# Nanobody swaps at the interface with an AbrB-family protein

The target is the AbrB/MazE/SpoVT family DNA-binding domain-containing protein from Priestia megaterium.

Target sequence: MKTTGIMRIVDTRGRIVIPTELRNILSIRNKDILKINTNGQQVIFKKHNFINAALEMGYRYHAIDSKGRVIIPEDIRAQLDIKSKNSVLIYVDGDFLILEKNTSKE

Starting nanobody, numbered sequentially: QVQLVESGGGLVQAGGSLRLSCAASGSTFEILIMGWYRQAPGKQRELVAAIDIRGNIAYADSVKGRFTLSRDNAKNTVYLQMNSLKPEDTAVYYCNVLSGLPYWGQGTQVTVSS

In silico complex, binder last:
Amino acid sequence: MKTTGIMRIVDTRGRIVIPTELRNILSIRNKDILKINTNGQQVIFKKHNFINAALEMGYRYHAIDSKGRVIIPEDIRAQLDIKSKNSVLIYVDGDFLILEKNTSKE
Amino acid sequence: QVQLVESGGGLVQAGGSLRLSCAASGSTFEILIMGWYRQAPGKQRELVAAIDIRGNIAYADSVKGRFTLSRDNAKNTVYLQMNSLKPEDTAVYYCNVLSGLPYWGQGTQVTVSS
Repeated sequence: MKTTGIMRIVDTRGRIVIPTELRNILSIRNKDILKINTNGQQVIFKKHNFINAALEMGYRYHAIDSKGRVIIPEDIRAQLDIKSKNSVLIYVDGDFLILEKNTSKE
Repeated sequence: QVQLVESGGGLVQAGGSLRLSCAASGSTFEILIMGWYRQAPGKQRELVAAIDIRGNIAYADSVKGRFTLSRDNAKNTVYLQMNSLKPEDTAVYYCNVLSGLPYWGQGTQVTVSS
């Protein structure tokens, strides 16, 4: 299942608010841990189930907060040139939350 | 950088007990998971026990009922009480802390003789 993208603004601390409807689709709640990486074009988040999943090298892990915000790791932001106040497109694709820089050419 | 101080390993006879401790300092992000993995020679590193920020604890099936993980949140310290030790528990035990990245201790040898 792939949702229509929703625009969000990156805050001054490098966080984005994950829209409530996308959190509901993925069953993401306050203090859930997200496993985070990039493919060089997109930021990819997945809910981490620490009971059934090994910790993997090359990933970053951050919790979602009570306001539905998650940090985009600084090194990933640098690689993708994502800055505070930039707009990003965020959507669900399968079990993944996908974030990409908002461009008119997509 | 997260710094980990491990203690408590050693040599013990089968049926005996050991208590491991691991204290974390220097974290700039929330500590999301603290716990222990182990690795015997020629084997892959495996989860032993871990606790998350909600207080949920996971144990490997092979240690359930014998090992108890606990955490002192004020000290960012995790303890592994290991009872009824078996020769199969012989391994290097690694503290693991997940805080932005996974951090690993240097490891402590646990040897259980028959």

All structures and effects on binding come from computed models of the interface, not from measurements.

## CDR1 and its neighbouring loops

In the first trial, L32R+I53F+G100W ranks lower than the starting design, which serves as the reference. Binder L32 originally rests against target I33, Y61 and H62, binder I53 meets target K31, and binder G100 forms a backbone hydrogen bond with target Y61. The variant cannot be placed reliably, so a poor fit of the added charge or bulk is only an inference.

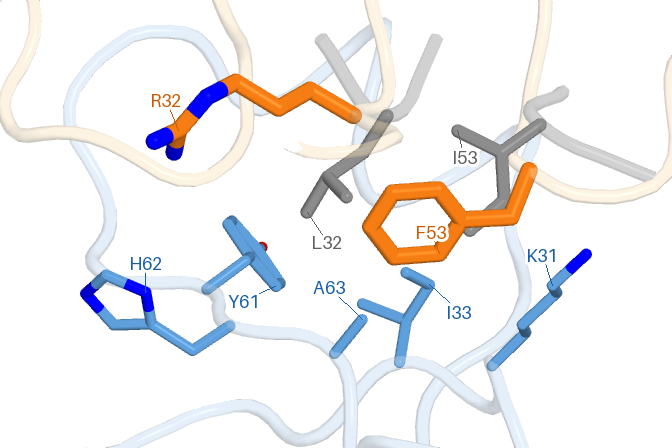
L32R+I53F near target K31, I33, Y61 and H62, with old side chains gray, new ones orange and target residues blue. Each close-up shows one of several predicted models, with close polar atoms joined by dashes; the text counts only contacts that most of the models share.

Predicted affinity is also lower for F29T+D52I. The swaps remove an aromatic ring from target H62 and put a branched hydrocarbon in place of the aspartate against target F50. No dependable pose shows which matters more.

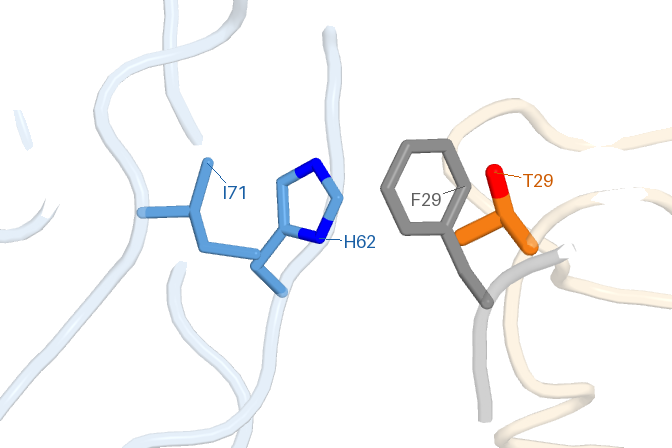
F29T beside target H62 and I71.

F29L+I53D+G100H ranks far lower. The ring against target H62 again goes, along with the nonpolar side chain on target K31 and the flexible glycine paired with target Y61. The new contacts are uncertain.

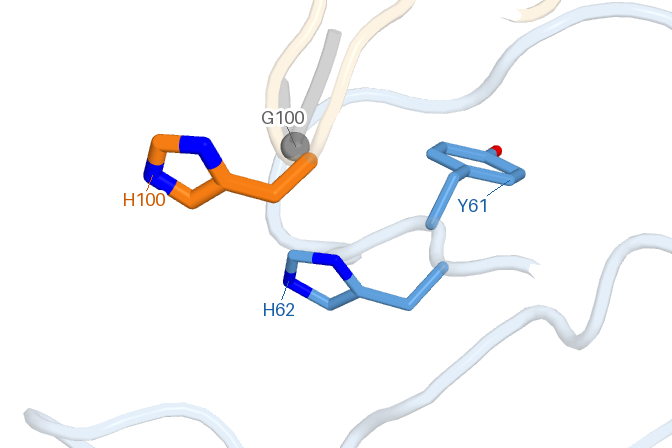
G100H laid onto the reference pose, with target Y61 and H62.

## The CDR3 edge near target R60

A58V+S99M+L101R is predicted to be neutral and is not kept. Binder V58 retains alanine's contact with target F50 but loses target I51, while binder position 99 still has no consistent partner. Binder R101 lies against target R60 as leucine does, although it brings like charges together.

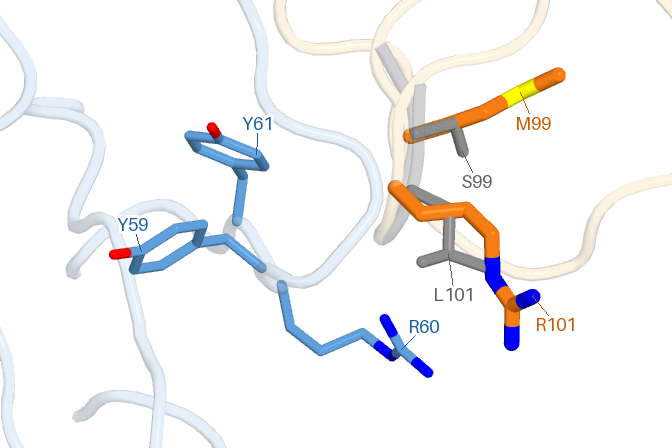
L101R+S99M with target Y59, R60 and Y61.

I53L+L101R ranks about level with the reference, which stays unchanged. Binder L53 preserves the contact with target K31, as suits a conservative swap. Here binder R101 has no stable contact, suggesting that packing against target R60 from this position contributes little.

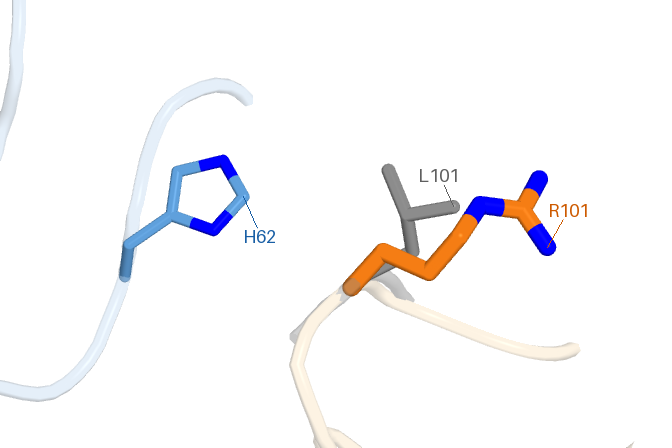
L101R and target H62, with the old binder laid onto the new pose.

## The nonpolar surface around target I33

L32T+I33N+I53Q is predicted to bind far more weakly. In the reference, binder L32 and I33 together cover target I33, F50, Y61 and H62, and binder I53 touches target K31. Polar replacements probably suit this largely nonpolar surface poorly, though there is no reliable pose to confirm it.

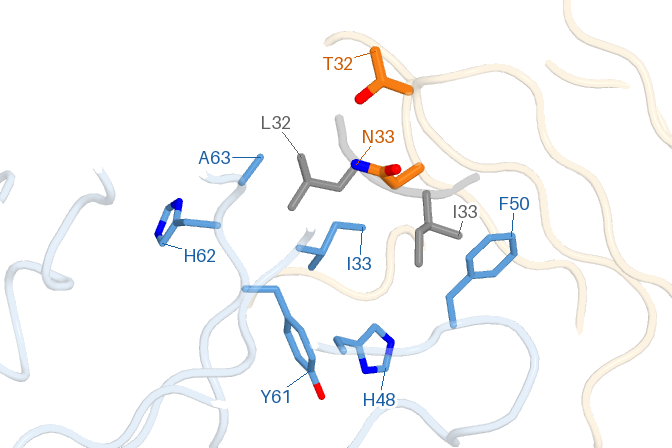
L32T+I33N laid onto the reference pose, with target I33, F50, Y61 and H62.

L32Q+N56D+A58D is predicted to be deleterious. Binder N56 only grazes target F50, whereas binder A58 sits against target F50 and I51. The variant's placement is unresolved, but both losing the leucine and bringing acids near hydrophobic side chains could be costly.

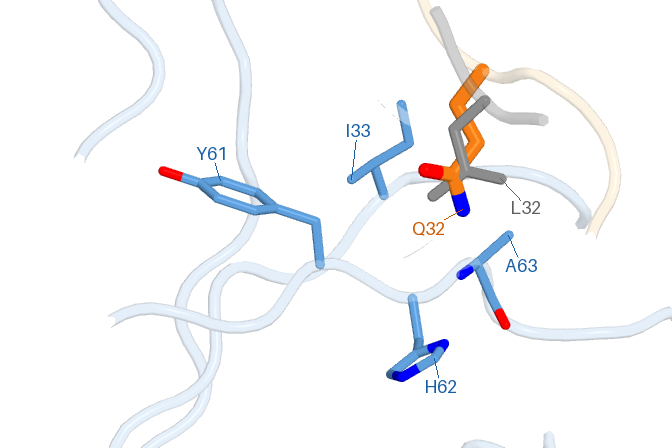
L32Q among target I33, Y61, H62 and A63.

## CDR2 and the surface around target F50

R54K+A58N ranks higher and becomes the reference. Binder K54 gives up arginine's hydrogen bond to the target N30 backbone, but keeps the contact with target K31 and the salt bridge to target D32, against which it now also packs. Binder N58 stays on target F50 and I51 and adds a hydrogen bond to the latter's backbone, which alanine's side chain cannot make. Either swap may account for the gain.

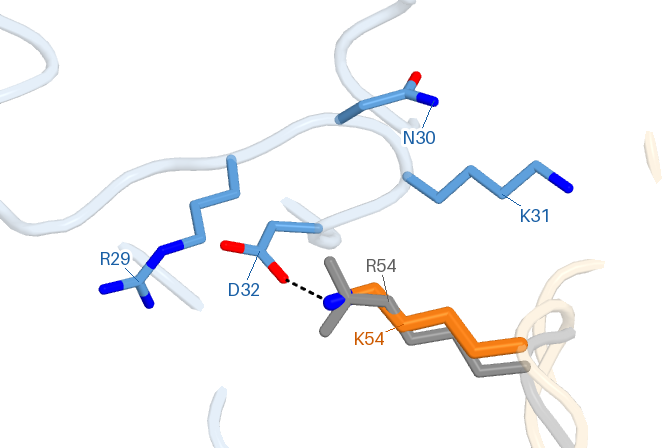
R54K beside target N30, K31 and D32.

Against this reference, D52Y+P102S has lower predicted affinity. Binder Y52 reaches target I33 as well as F50, but binder S102 only brushes target A54 and Y61, where proline lies against target L55 and Y61. Framework residues Y37 and W104 gain contact with target A54, while binder I53 and L98 lose target K31 and L55, respectively. The lost packing may outweigh the new.

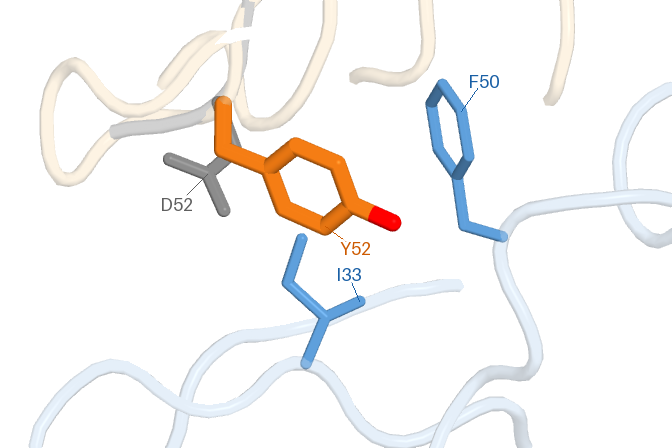
D52Y with target I33 and F50.

I33W+I53Y+P102W is predicted to be strongly deleterious. Large rings replace the smaller side chains that meet target I33, F50, K31, L55 and Y61. Crowding is plausible, but the variant has no trustworthy pose.

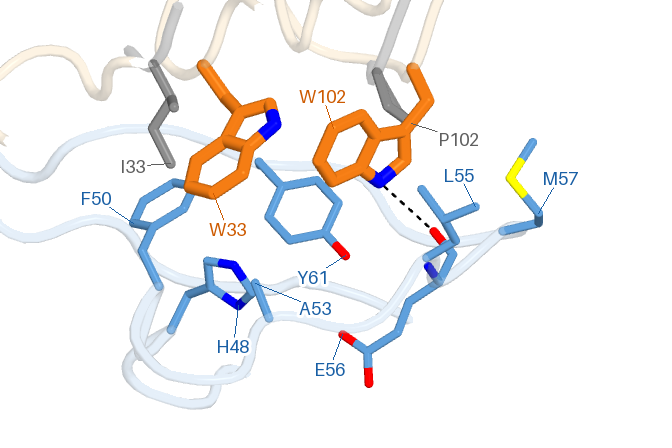
P102W+I33W with target H48, F50, L55 and Y61.

## CDR1 and CDR3 around target Y61 and H62

L32Y+D52E+L101F ranks far lower. Each swap enlarges a contacting side chain, facing target Y61, F50 and R60, respectively. With the new arrangement uncertain, the loss cannot be assigned to any one of them.

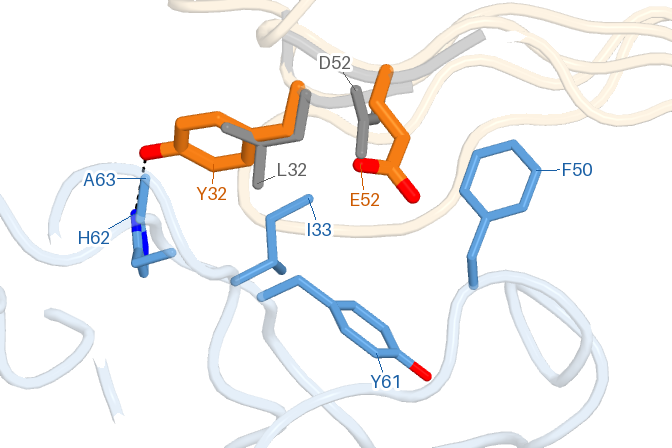
L32Y+D52E near target I33, F50, Y61 and H62.

Predicted affinity is likewise far lower for E30I+L32Q+L101Y. Binder E30 only skims target A63, and binder L101 appears replaceable in earlier trials. Loss of the well-packed binder L32 is therefore a reasonable suspect, although no settled pose supports this.

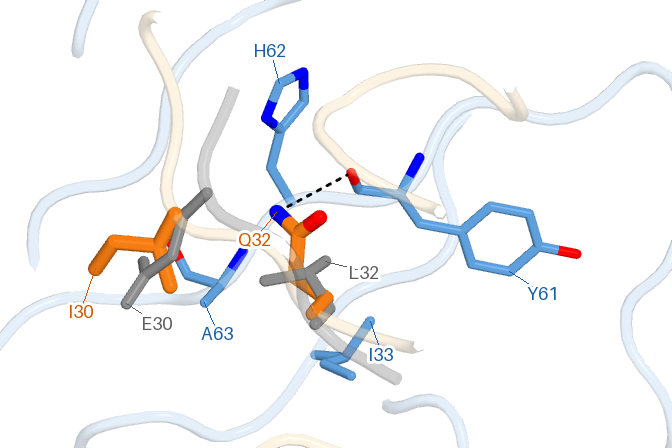
L32Q+E30I with target I33, Y61, H62 and A63.

L32W+P102Y is predicted to bind much more weakly. Binder W32 keeps target Y61 and H62 but trades target I33 for A63, suggesting that the broad ring cannot fit where leucine does. Binder Y102 keeps target Y61, loses target L55 and forms a hydrogen bond with target H48.

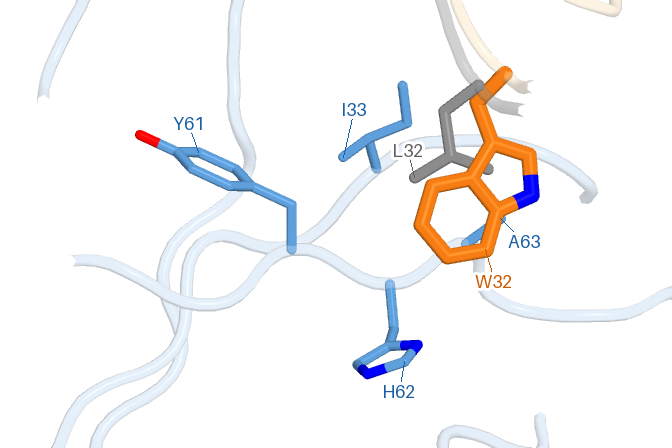
L32W among target I33, Y61, H62 and A63.

F29Y+N56I+L101R is predicted to be beneficial, and all three swaps enter the reference. Binder Y29 keeps a ring on target H62 and extends to target I71, while binder P102 gains target M57. Binder I56 remains marginal to target F50, and binder R101 lies against target R60 despite their like charges. The wider packing may explain the gain, but no swap is tested alone.

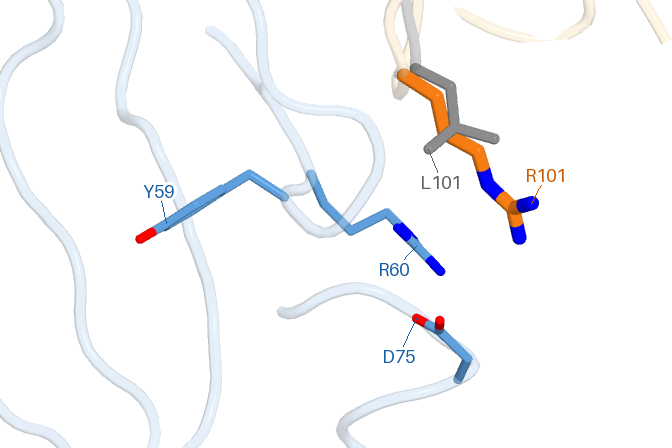
L101R with target Y59, R60 and D75.

G55D+G100Q+P102Y is predicted to bind more tightly still and is carried forward. Binder position 55 has no persistent contact before or after. Binder Q100 preserves the backbone bond to target Y61, while its side chain lies along target R60 and H62 and hydrogen-bonds to the histidine.

Binder Y102 keeps target Y61, exchanges target L55 and M57 for A54, and again bonds to target H48. Binder Y37 and L98 also gain target A54 and I33, respectively. Since P102Y is accommodated here, L32W is the likelier cause of the earlier pair's poor result, though the backgrounds differ.

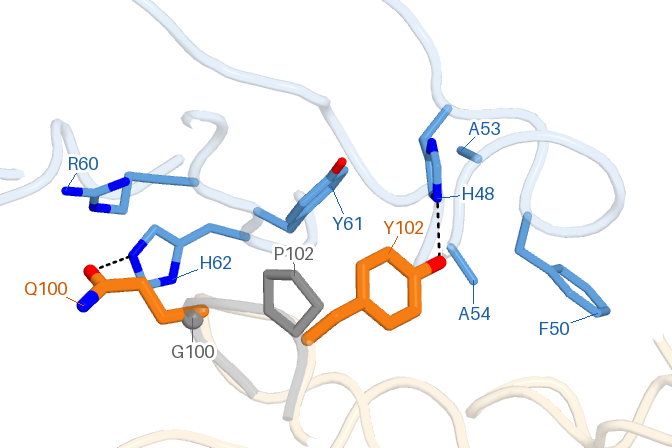
P102Y+G100Q with target H48, A54, R60, Y61 and H62.

Y29W+Y102I ranks lower and is not kept. Binder W29 meets target H62 and I71 just as tyrosine does. Binder I102 retains target Y61 but loses target A54 and the bond to target H48, and framework Y37 and W104 also part from target A54. These losses point to position 102, where isoleucine lacks tyrosine's reach and hydroxyl.

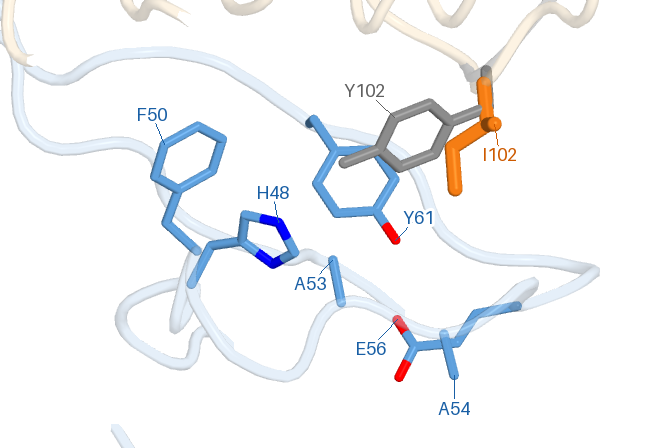
Y102I near target H48, A54 and Y61.

## The whole interface

The best design carries F29Y+R54K+G55D+N56I+A58N+G100Q+L101R+P102Y. It ranks far higher than the start, and its interface is predicted with confidence.

Final sequence: QVQLVESGGGLVQAGGSLRLSCAASGSTYEILIMGWYRQAPGKQRELVAAIDIKDIINYADSVKGRFTLSRDNAKNTVYLQMNSLKPEDTAVYYCNVLSQRYYWGQGTQVTVSS

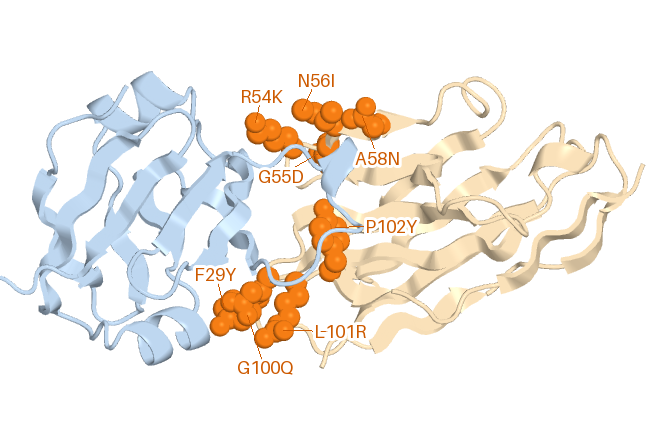
The final complex, with the target pale blue, the binder pale orange and side chains that differ from the start as orange spheres.

The predictions favor an aliphatic core of binder L32, I33 and L98 over target I33, F50 and Y61, flanked by an aromatic residue at binder 29, such as tyrosine, on target H62 and I71. In CDR2 they favor compact A50, D52 and N58 against target F50, an aliphatic residue at 53 on target K31, and a positive charge at 54 for target D32.

In CDR3, the favored combination keeps the backbone bond to target Y61 and uses side chains that both pack and hydrogen-bond: binder Q100 with target H62, and binder Y102 with target H48. Framework Y37, L47 and W104 add packing around target I51, A54 and L55, while binder 55, 56 and 101 show little sign of carrying the interface.

The predictions argue most consistently against replacing binder L32 with a polar, charged or aromatic residue. Variants that alter binder I33 or D52, remove the ring at 29, or put serine, isoleucine or tryptophan at 102 also rank lower. Every trial combines swaps, so these preferences for individual positions remain inferences.